Mutating a minibinder against a TNase-like protein

The target is a TNase-like domain-containing protein from Methylomonas.

Target sequence: MNPSGQTGRLVVLLSLFLLAGTAQAQRLLGVVIGVHDGDTLTLLTDDRQTLKVRLAKIDAPELSQAYGQAAKHGLSDTTYRRRVTVEYTQQDRYGRLIGHVDVGGQDVNLAQVAKGLAWVYRQYSNDPVFLQAERTAQASHLGLWQDPNPIAPWEFRRTEDAR

Starting binder: MRRKGRKYIYLSPELKREMREIFEKFFGDTSGEVTEELADALFDELAKLADKYGIDDKFTFFNQYFDFTEELQSQ

The predicted pose of the binder on its target:
Amino acid sequence: MNPSGQTGRLVVLLSLFLLAGTAQAQRLLGVVIGVHDGDTLTLLTDDRQTLKVRLAKIDAPELSQAYGQAAKHGLSDTTYRRRVTVEYTQQDRYGRLIGHVDVGGQDVNLAQVAKGLAWVYRQYSNDPVFLQAERTAQASHLGLWQDPNPIAPWEFRRTEDAR
Amino acid sequence: MRRKGRKYIYLSPELKREMREIFEKFFGDTSGEVTEELADALFDELAKLADKYGIDDKFTFFNQYFDFTEELQSQ
Repeated sequence: MNPSGQTGRLVVLLSLFLLAGTAQAQRLLGVVIGVHDGDTLTLLTDDRQTLKVRLAKIDAPELSQAYGQAAKHGLSDTTYRRRVTVEYTQQDRYGRLIGHVDVGGQDVNLAQVAKGLAWVYRQYSNDPVFLQAERTAQASHLGLWQDPNPIAPWEFRRTEDAR
Repeated sequence: MRRKGRKYIYLSPELKREMREIFEKFFGDTSGEVTEELADALFDELAKLADKYGIDDKFTFFNQYFDFTEELQSQ
């Protein structure tokens, strides 16, 4: 039996839509049990749910793309088998949480960009901290920025789909 | 997206039965937090199961195991 009076109150608050007008951020705790590429991992939550997490604000090279394996290994080095916090406000239509991952106080999404292992996803490029991290990684020729003409993952995917 | 080069391990009915037993052991009790120690114990069991079935590519097996658990939980 679900005792959640909170669900009813949340619905009422959302219906009234009094101030911010946005869904509240939610937090999950668990252990990373899989890393699939440079921006996608699997979380085993405290409620024993297996959930996919897509790292918000960033876009890592695809596995078949140059630096895709490096990006995956970078995410694995910081998260695999570690207890993490995931903060999210969205899920995509496939059930992936679009979220921000913290390990031991470290912002994992930002770290991927700072290491040259992911791009700032242009659709969400308004965050100045992420944009500055990307510029610094580019200037330092870190990771994927060693390529003088790197292809963005969203462009790479478009080319792959067009075949 | 092209899926060229993806590795897959055949999961026999006997192997799947043992995978379900591990699932019930670690996913059936929702009391308490998932600790790194609990996760390590799960991975140790999966590694032993892989060894029993002669599976060398443990990372592919682990990924397939967690896809399997996701399917069981979606029913």

Every structure and binding outcome here comes from computational prediction, and none is measured.

1. Problem: Does the binder mutant T30→Y, L42→W, F62→V outperform its parent, the starting design? Solution: No; it is predicted to bind far worse. The parent's loop residue T30 rests against target R48, while L42 in helix 2 grazes target L44 and F62 in helix 3 grazes target Y80 and R81. The mutant cannot be placed reliably on the target, and no single mutation can be blamed.

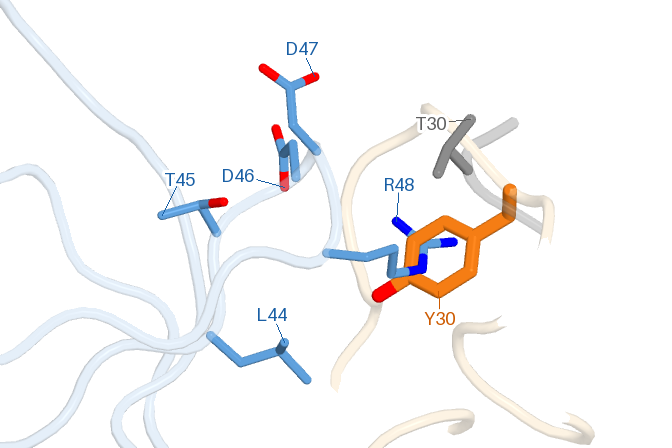
T30→Y laid onto the parent's pose near target D46 and R48, with the old side chain gray, the new one orange and target residues blue. These views use one predicted model apiece and draw its polar contacts as dashes; some don't hold up in repeat predictions, and the text doesn't count them.

2. Problem: For L38→E, in helix 2, which way does binding move, if at all? Solution: Sharply downward, in the prediction. L38 only brushes target R48, and although glutamate might seem a natural partner for arginine, no dependable bound arrangement emerges. So slight a contact does not explain the loss.

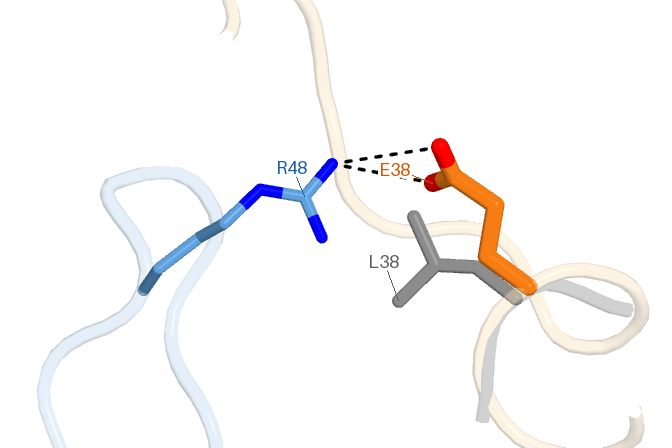
L38→E beside target R48.

3. Problem: Where does the mutant A39→M, D40→Q, T69→L stand relative to the parent? Solution: Far behind in predicted binding. In helix 2, M39 keeps alanine's contact with target V31 and also reaches L44. Q40 and, in helix 3, L69 give up light contacts with target R81 and T50, respectively. The backbone of binder D29 and S31 stops hydrogen bonding to target R48, though binder T30 gains a bond to it. The disturbed loop may matter, but the mutations' effects cannot be separated here.

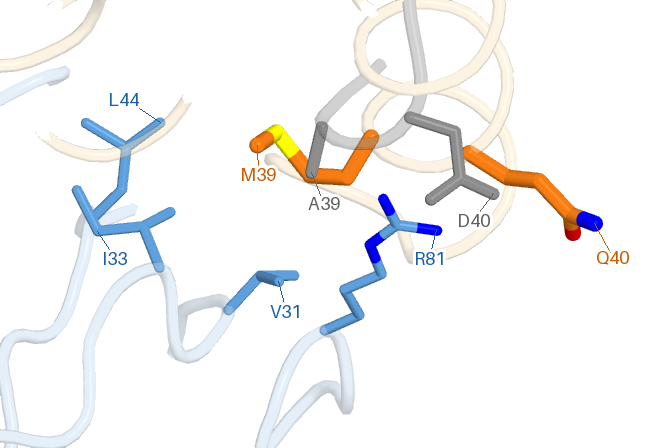
A39→M and D40→Q with target V31, I33, L44 and R81.

4. Problem: Is it correct to say that V34→L outperforms the parent? Solution: No; its computed binding is far poorer. Loop residue V34 nestles among target V31, L44, D46 and R48, and its backbone hydrogen bonds to target D46 and R83. With leucine, the binder finds no convincing placement. Both side chains are hydrophobic, so this site probably selects for valine's compact shape.

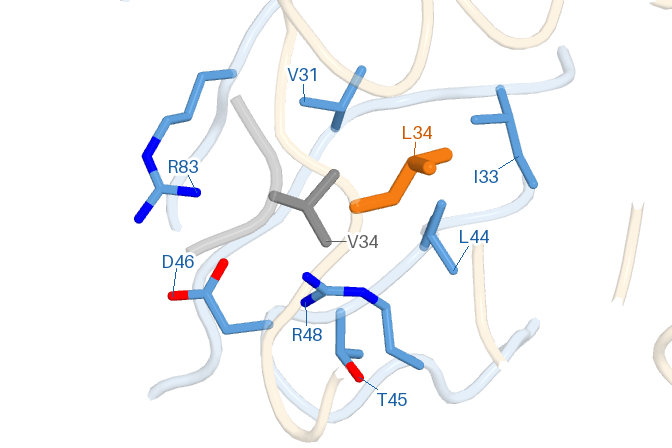
V34→L laid onto the parent's pose among target V31, L44, D46, R48 and R83.

5. Problem: What is the direction of any change in binding with F26→W, F27→D and F66→L? Solution: Downward; predicted binding deteriorates greatly, and the binder's position becomes uncertain. In the parent's helix 1, F26 skims target R48 and F27 lies against L44 and R48, while F66 in helix 3 covers target I33. Trading the ring at 27 for a short, charged group is a plausible cause, but it is not tested alone.

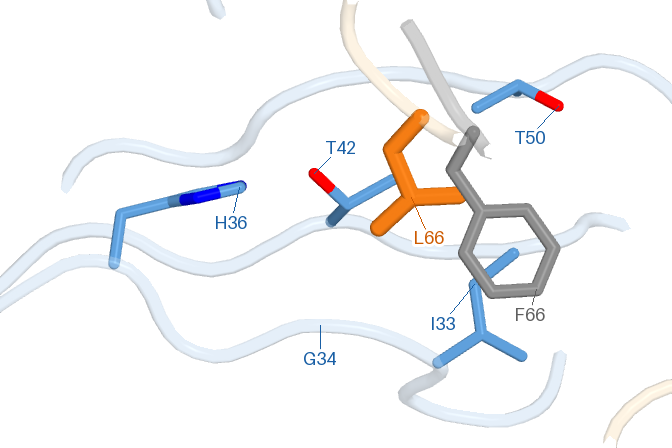
F66→L with target I33, H36, T42 and T50.

6. Problem: Where does V34→Y place the binder relative to the parent? Solution: Far behind, as modelled. Valine's close fit against target V31, L44, D46 and R48 gives way to a complex too uncertain to interpret. Tyrosine is larger still than leucine, which supports the inference that this loop position has little spare room.

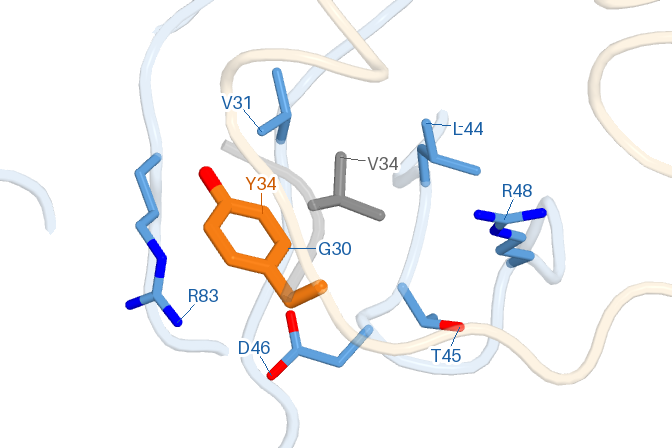
V34→Y with target V31, L44, D46, R48 and R83.

7. Problem: Does R2→D outperform the parent? Solution: No; predicted performance is on par, and the parent stays. Neither arginine nor aspartate makes lasting contact with the target from this spot in the N-terminal loop, which may be why reversing the charge matters little. Binder D29 loses its backbone hydrogen bond to target R48 at no evident cost.

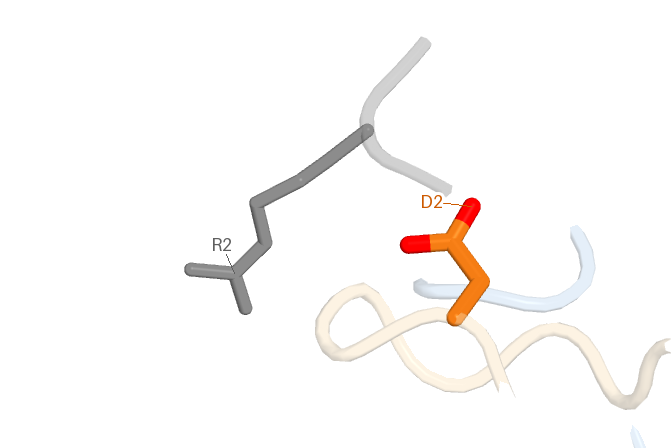
R2→D with the parent laid onto the mutant's pose and no target residue close enough to draw.

8. Problem: For R6→E, in the same loop, which way does binding move, if at all? Solution: Upward; predicted binding improves, and this mutant becomes the parent. Neither residue holds on to the target. Elsewhere, binder S31 loses its backbone hydrogen bond to target R48, and binder E33 loses contact with target D46. The contacts do not explain the gain.

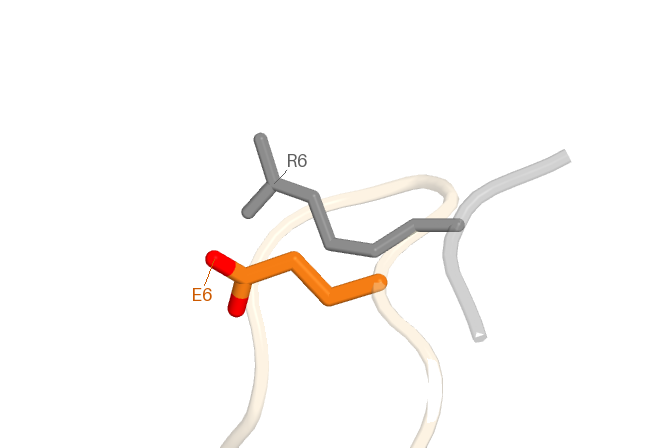
R6→E, with no target residue close enough to draw.

9. Problem: Where does F27→Y, in helix 1, stand relative to the parent? Solution: Ahead in predicted binding, so it is carried forward with E6. Tyrosine preserves the ring's contacts with target L44 and R48 and adds a hydrogen bond to target T50. Binder S31 regains its bond to target R48, and binder Q73 bonds to the backbone of target T50. The likely lesson is that a hydroxyl helps where a ring's packing site borders a polar partner.

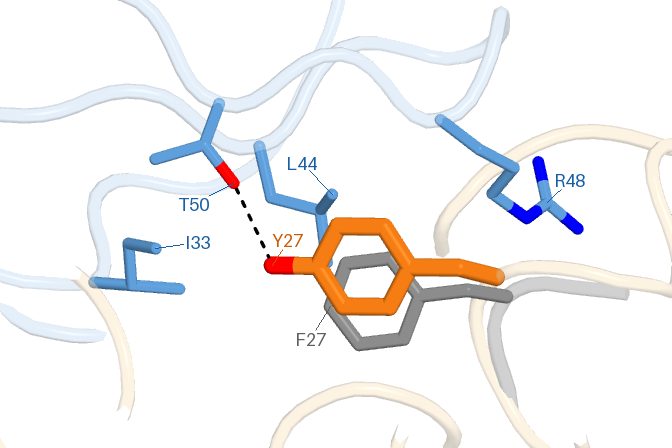
F27→Y with target I33, L44, R48 and T50.

10. Problem: Is it correct to say that F66→K outperforms the parent? Solution: No; it is predicted to underperform badly. F66 presses on target I33 from helix 3, whereas the lysine mutant has no trustworthy docked position. Burying a charge against a hydrophobic side chain is costly, and the positive charge of nearby target K52 may add to the penalty.

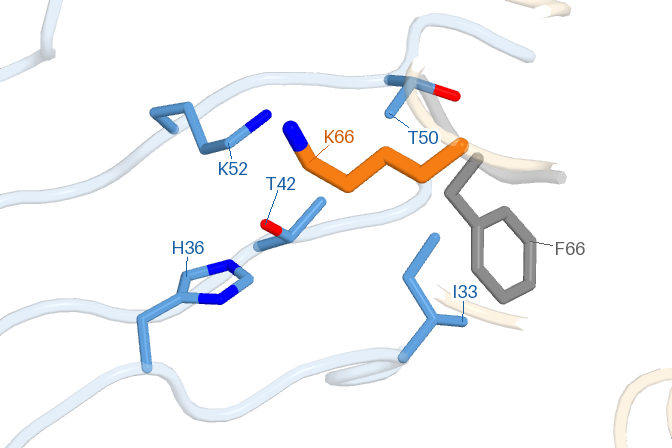
F66→K laid onto the parent's pose near target I33, T42 and K52.

11. Problem: What is the direction of any change in binding with N63→D? Solution: No change is predicted, and the parent is retained. In helix 3, asparagine and aspartate alike make only glancing contact with target H36. They are similar in shape, and the added charge apparently finds nothing to gain.

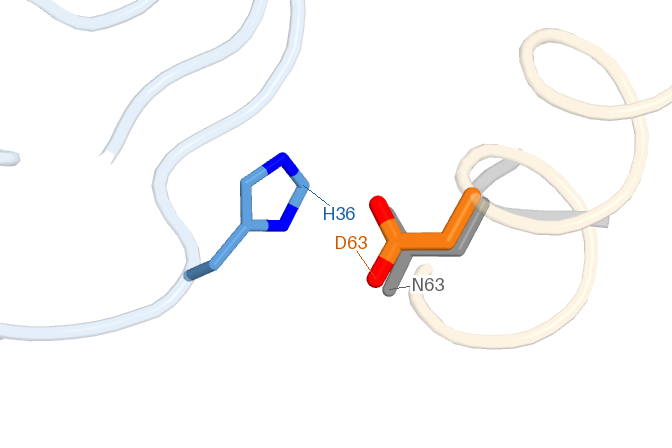
N63→D beside target H36.

12. Problem: Where does E36→D stand against the parent? Solution: Far behind in computed binding. From helix 2, E36 lies along target R82 and R83 and hydrogen bonds to the backbone of R83, which aspartate scarcely reaches. Binder E33 also loses its salt bridge to target R83, and binder T30 its contact with target R48. New contacts from binder R3 to target D37 and T40 do not compensate. Since the charge is unchanged, glutamate's extra length is probably what counts.

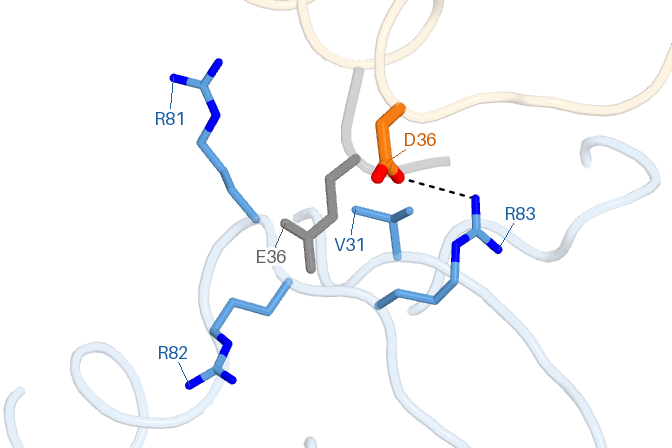
E36→D with target V31, R81, R82 and R83.

13. Problem: Does T69→L, on its own, outperform the parent? Solution: No; predicted binding is far weaker. In this parent, T69 in helix 3 hydrogen bonds to target T50. Leucine has no hydroxyl and makes no lasting contact, and a new bond from binder Q73 to target T50 does not make up the difference. A small polar side chain seems to suit this position.

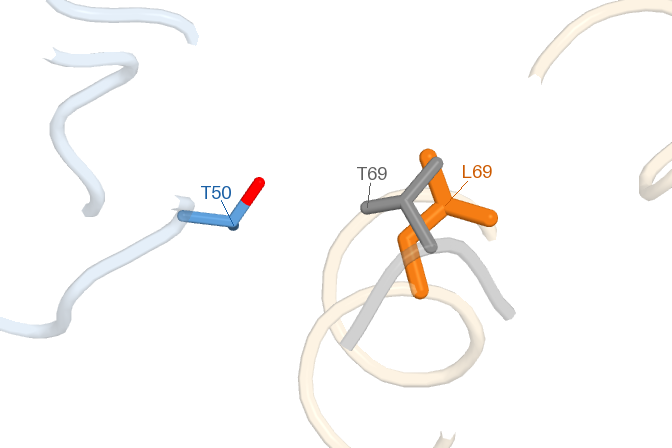
T69→L beside target T50.

14. Problem: For F59→A, in helix 3, which way does binding move, if at all? Solution: Steeply downward, by prediction. F59 only skims target V35 and K72 in this parent, yet the alanine mutant cannot be docked with any certainty. Those faint contacts do not account for so large an effect.

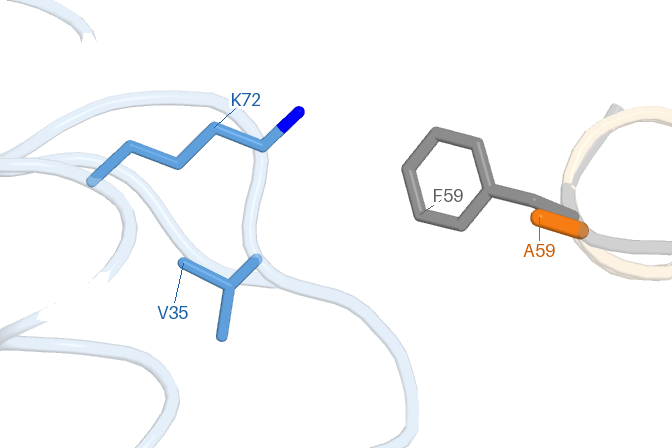
F59→A laid onto the parent's pose near target V35 and K72.

15. Problem: Where does the mutant V34→K, D40→Q, F66→M stand relative to the parent? Solution: Far behind in modelled binding, with the binder shifted on the target. K34 keeps none of valine's contacts, Q40 loses aspartate's salt bridge to target R81, and M66 touches target T42 as well as I33. Binder T35 now lies against target V31 and L44, while binder Y27 leaves target L44 and R48. The earlier mutations at 34 make lysine a suspect, though the others may contribute.

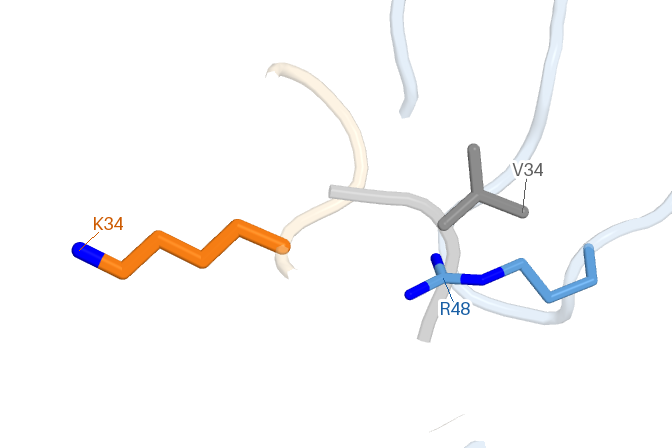
V34→K near target R48, with the parent laid onto the mutant's pose.

16. Problem: Is it correct to say that E70→Q outperforms the parent? Solution: No; the two are predicted to be on par, and E70 stays. This helix 3 glutamate leans on target T50 and forms a salt bridge with target K52. Glutamine keeps the packing and hydrogen bonds to K52 and the backbone of T50. Neutral hydrogen bonds appear able to stand in for the charge pair.

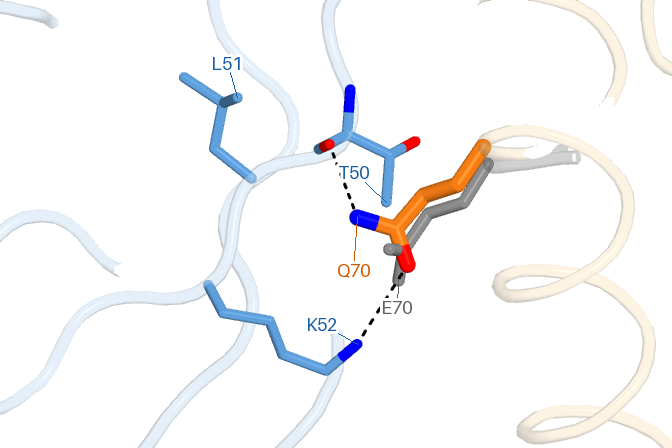
E70→Q with target T50, L51 and K52.

17. Problem: What is the direction of any change in binding with L38→Y, F59→D and F66→A? Solution: Upward; predicted binding improves, and all three are kept. Y38 hydrogen bonds to target R48, which leucine only brushed. D59 has no lasting target contact, and A66 keeps the contact with target I33 and adds T42. Elsewhere, binder R3 gains a salt bridge to target D37, binder E6 meets target L63, and binder N63 bonds to the backbone of target V35. A smaller residue at 66 may let helix 3 settle closer, but no mutation can take the credit alone. In this combination, neither 59 nor 66 needs its ring.

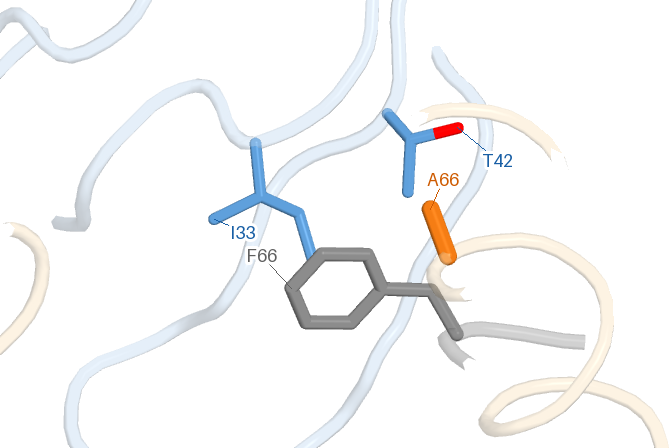
F66→A with target I33 and T42.

The best design overall carries R6→E, F27→Y, L38→Y, F59→D and F66→A, and is predicted to bind far better than the start.

Final binder: MRRKGEKYIYLSPELKREMREIFEKFYGDTSGEVTEEYADALFDELAKLADKYGIDDKDTFFNQYADFTEELQSQ

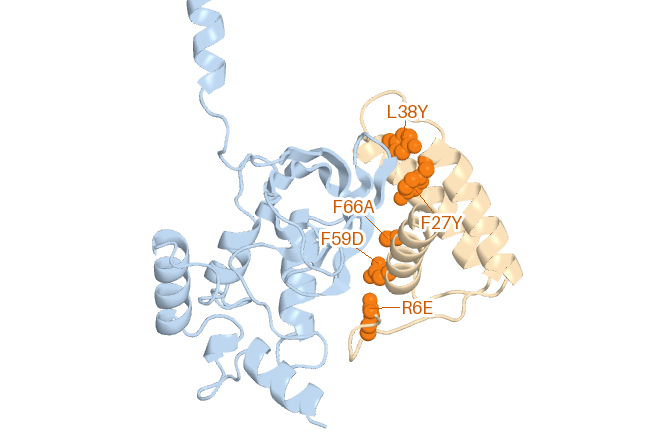
The whole final complex, with the target pale blue, the binder pale orange and the side chains that differ from the start as orange spheres.

What, then, does this target want? The predictions favor closely fitted nonpolar contacts over its strand residues V31, I33 and L44, supplied by binder Y27, V34, A39, F43 and A66. Valine is preferred at 34 over every replacement tried, and tyrosine at 27 combines packing with a hydrogen bond to target T50.

Around that patch, the predictions favor polar partners. The backbone of binder loop 29–32 and the tyrosine at 38 hydrogen bond to target R48, while binder T69 and Q73 bond to target T50. Binder E33, E36 and D40 pair with target R83, R82 and R81, respectively, with glutamate's reach preferred at 36. Binder D67 and E70 meet target K52, though glutamine serves about as well at 70. Glutamate is also favored at binder position 6, for reasons that remain unclear.

The predictions argue against a larger residue at binder position 34, a shorter acid at 36, glutamate at 38, lysine at 66, leucine at 69, and alanine introduced alone at 59. Y38, D59 and A66 are supported only as a set.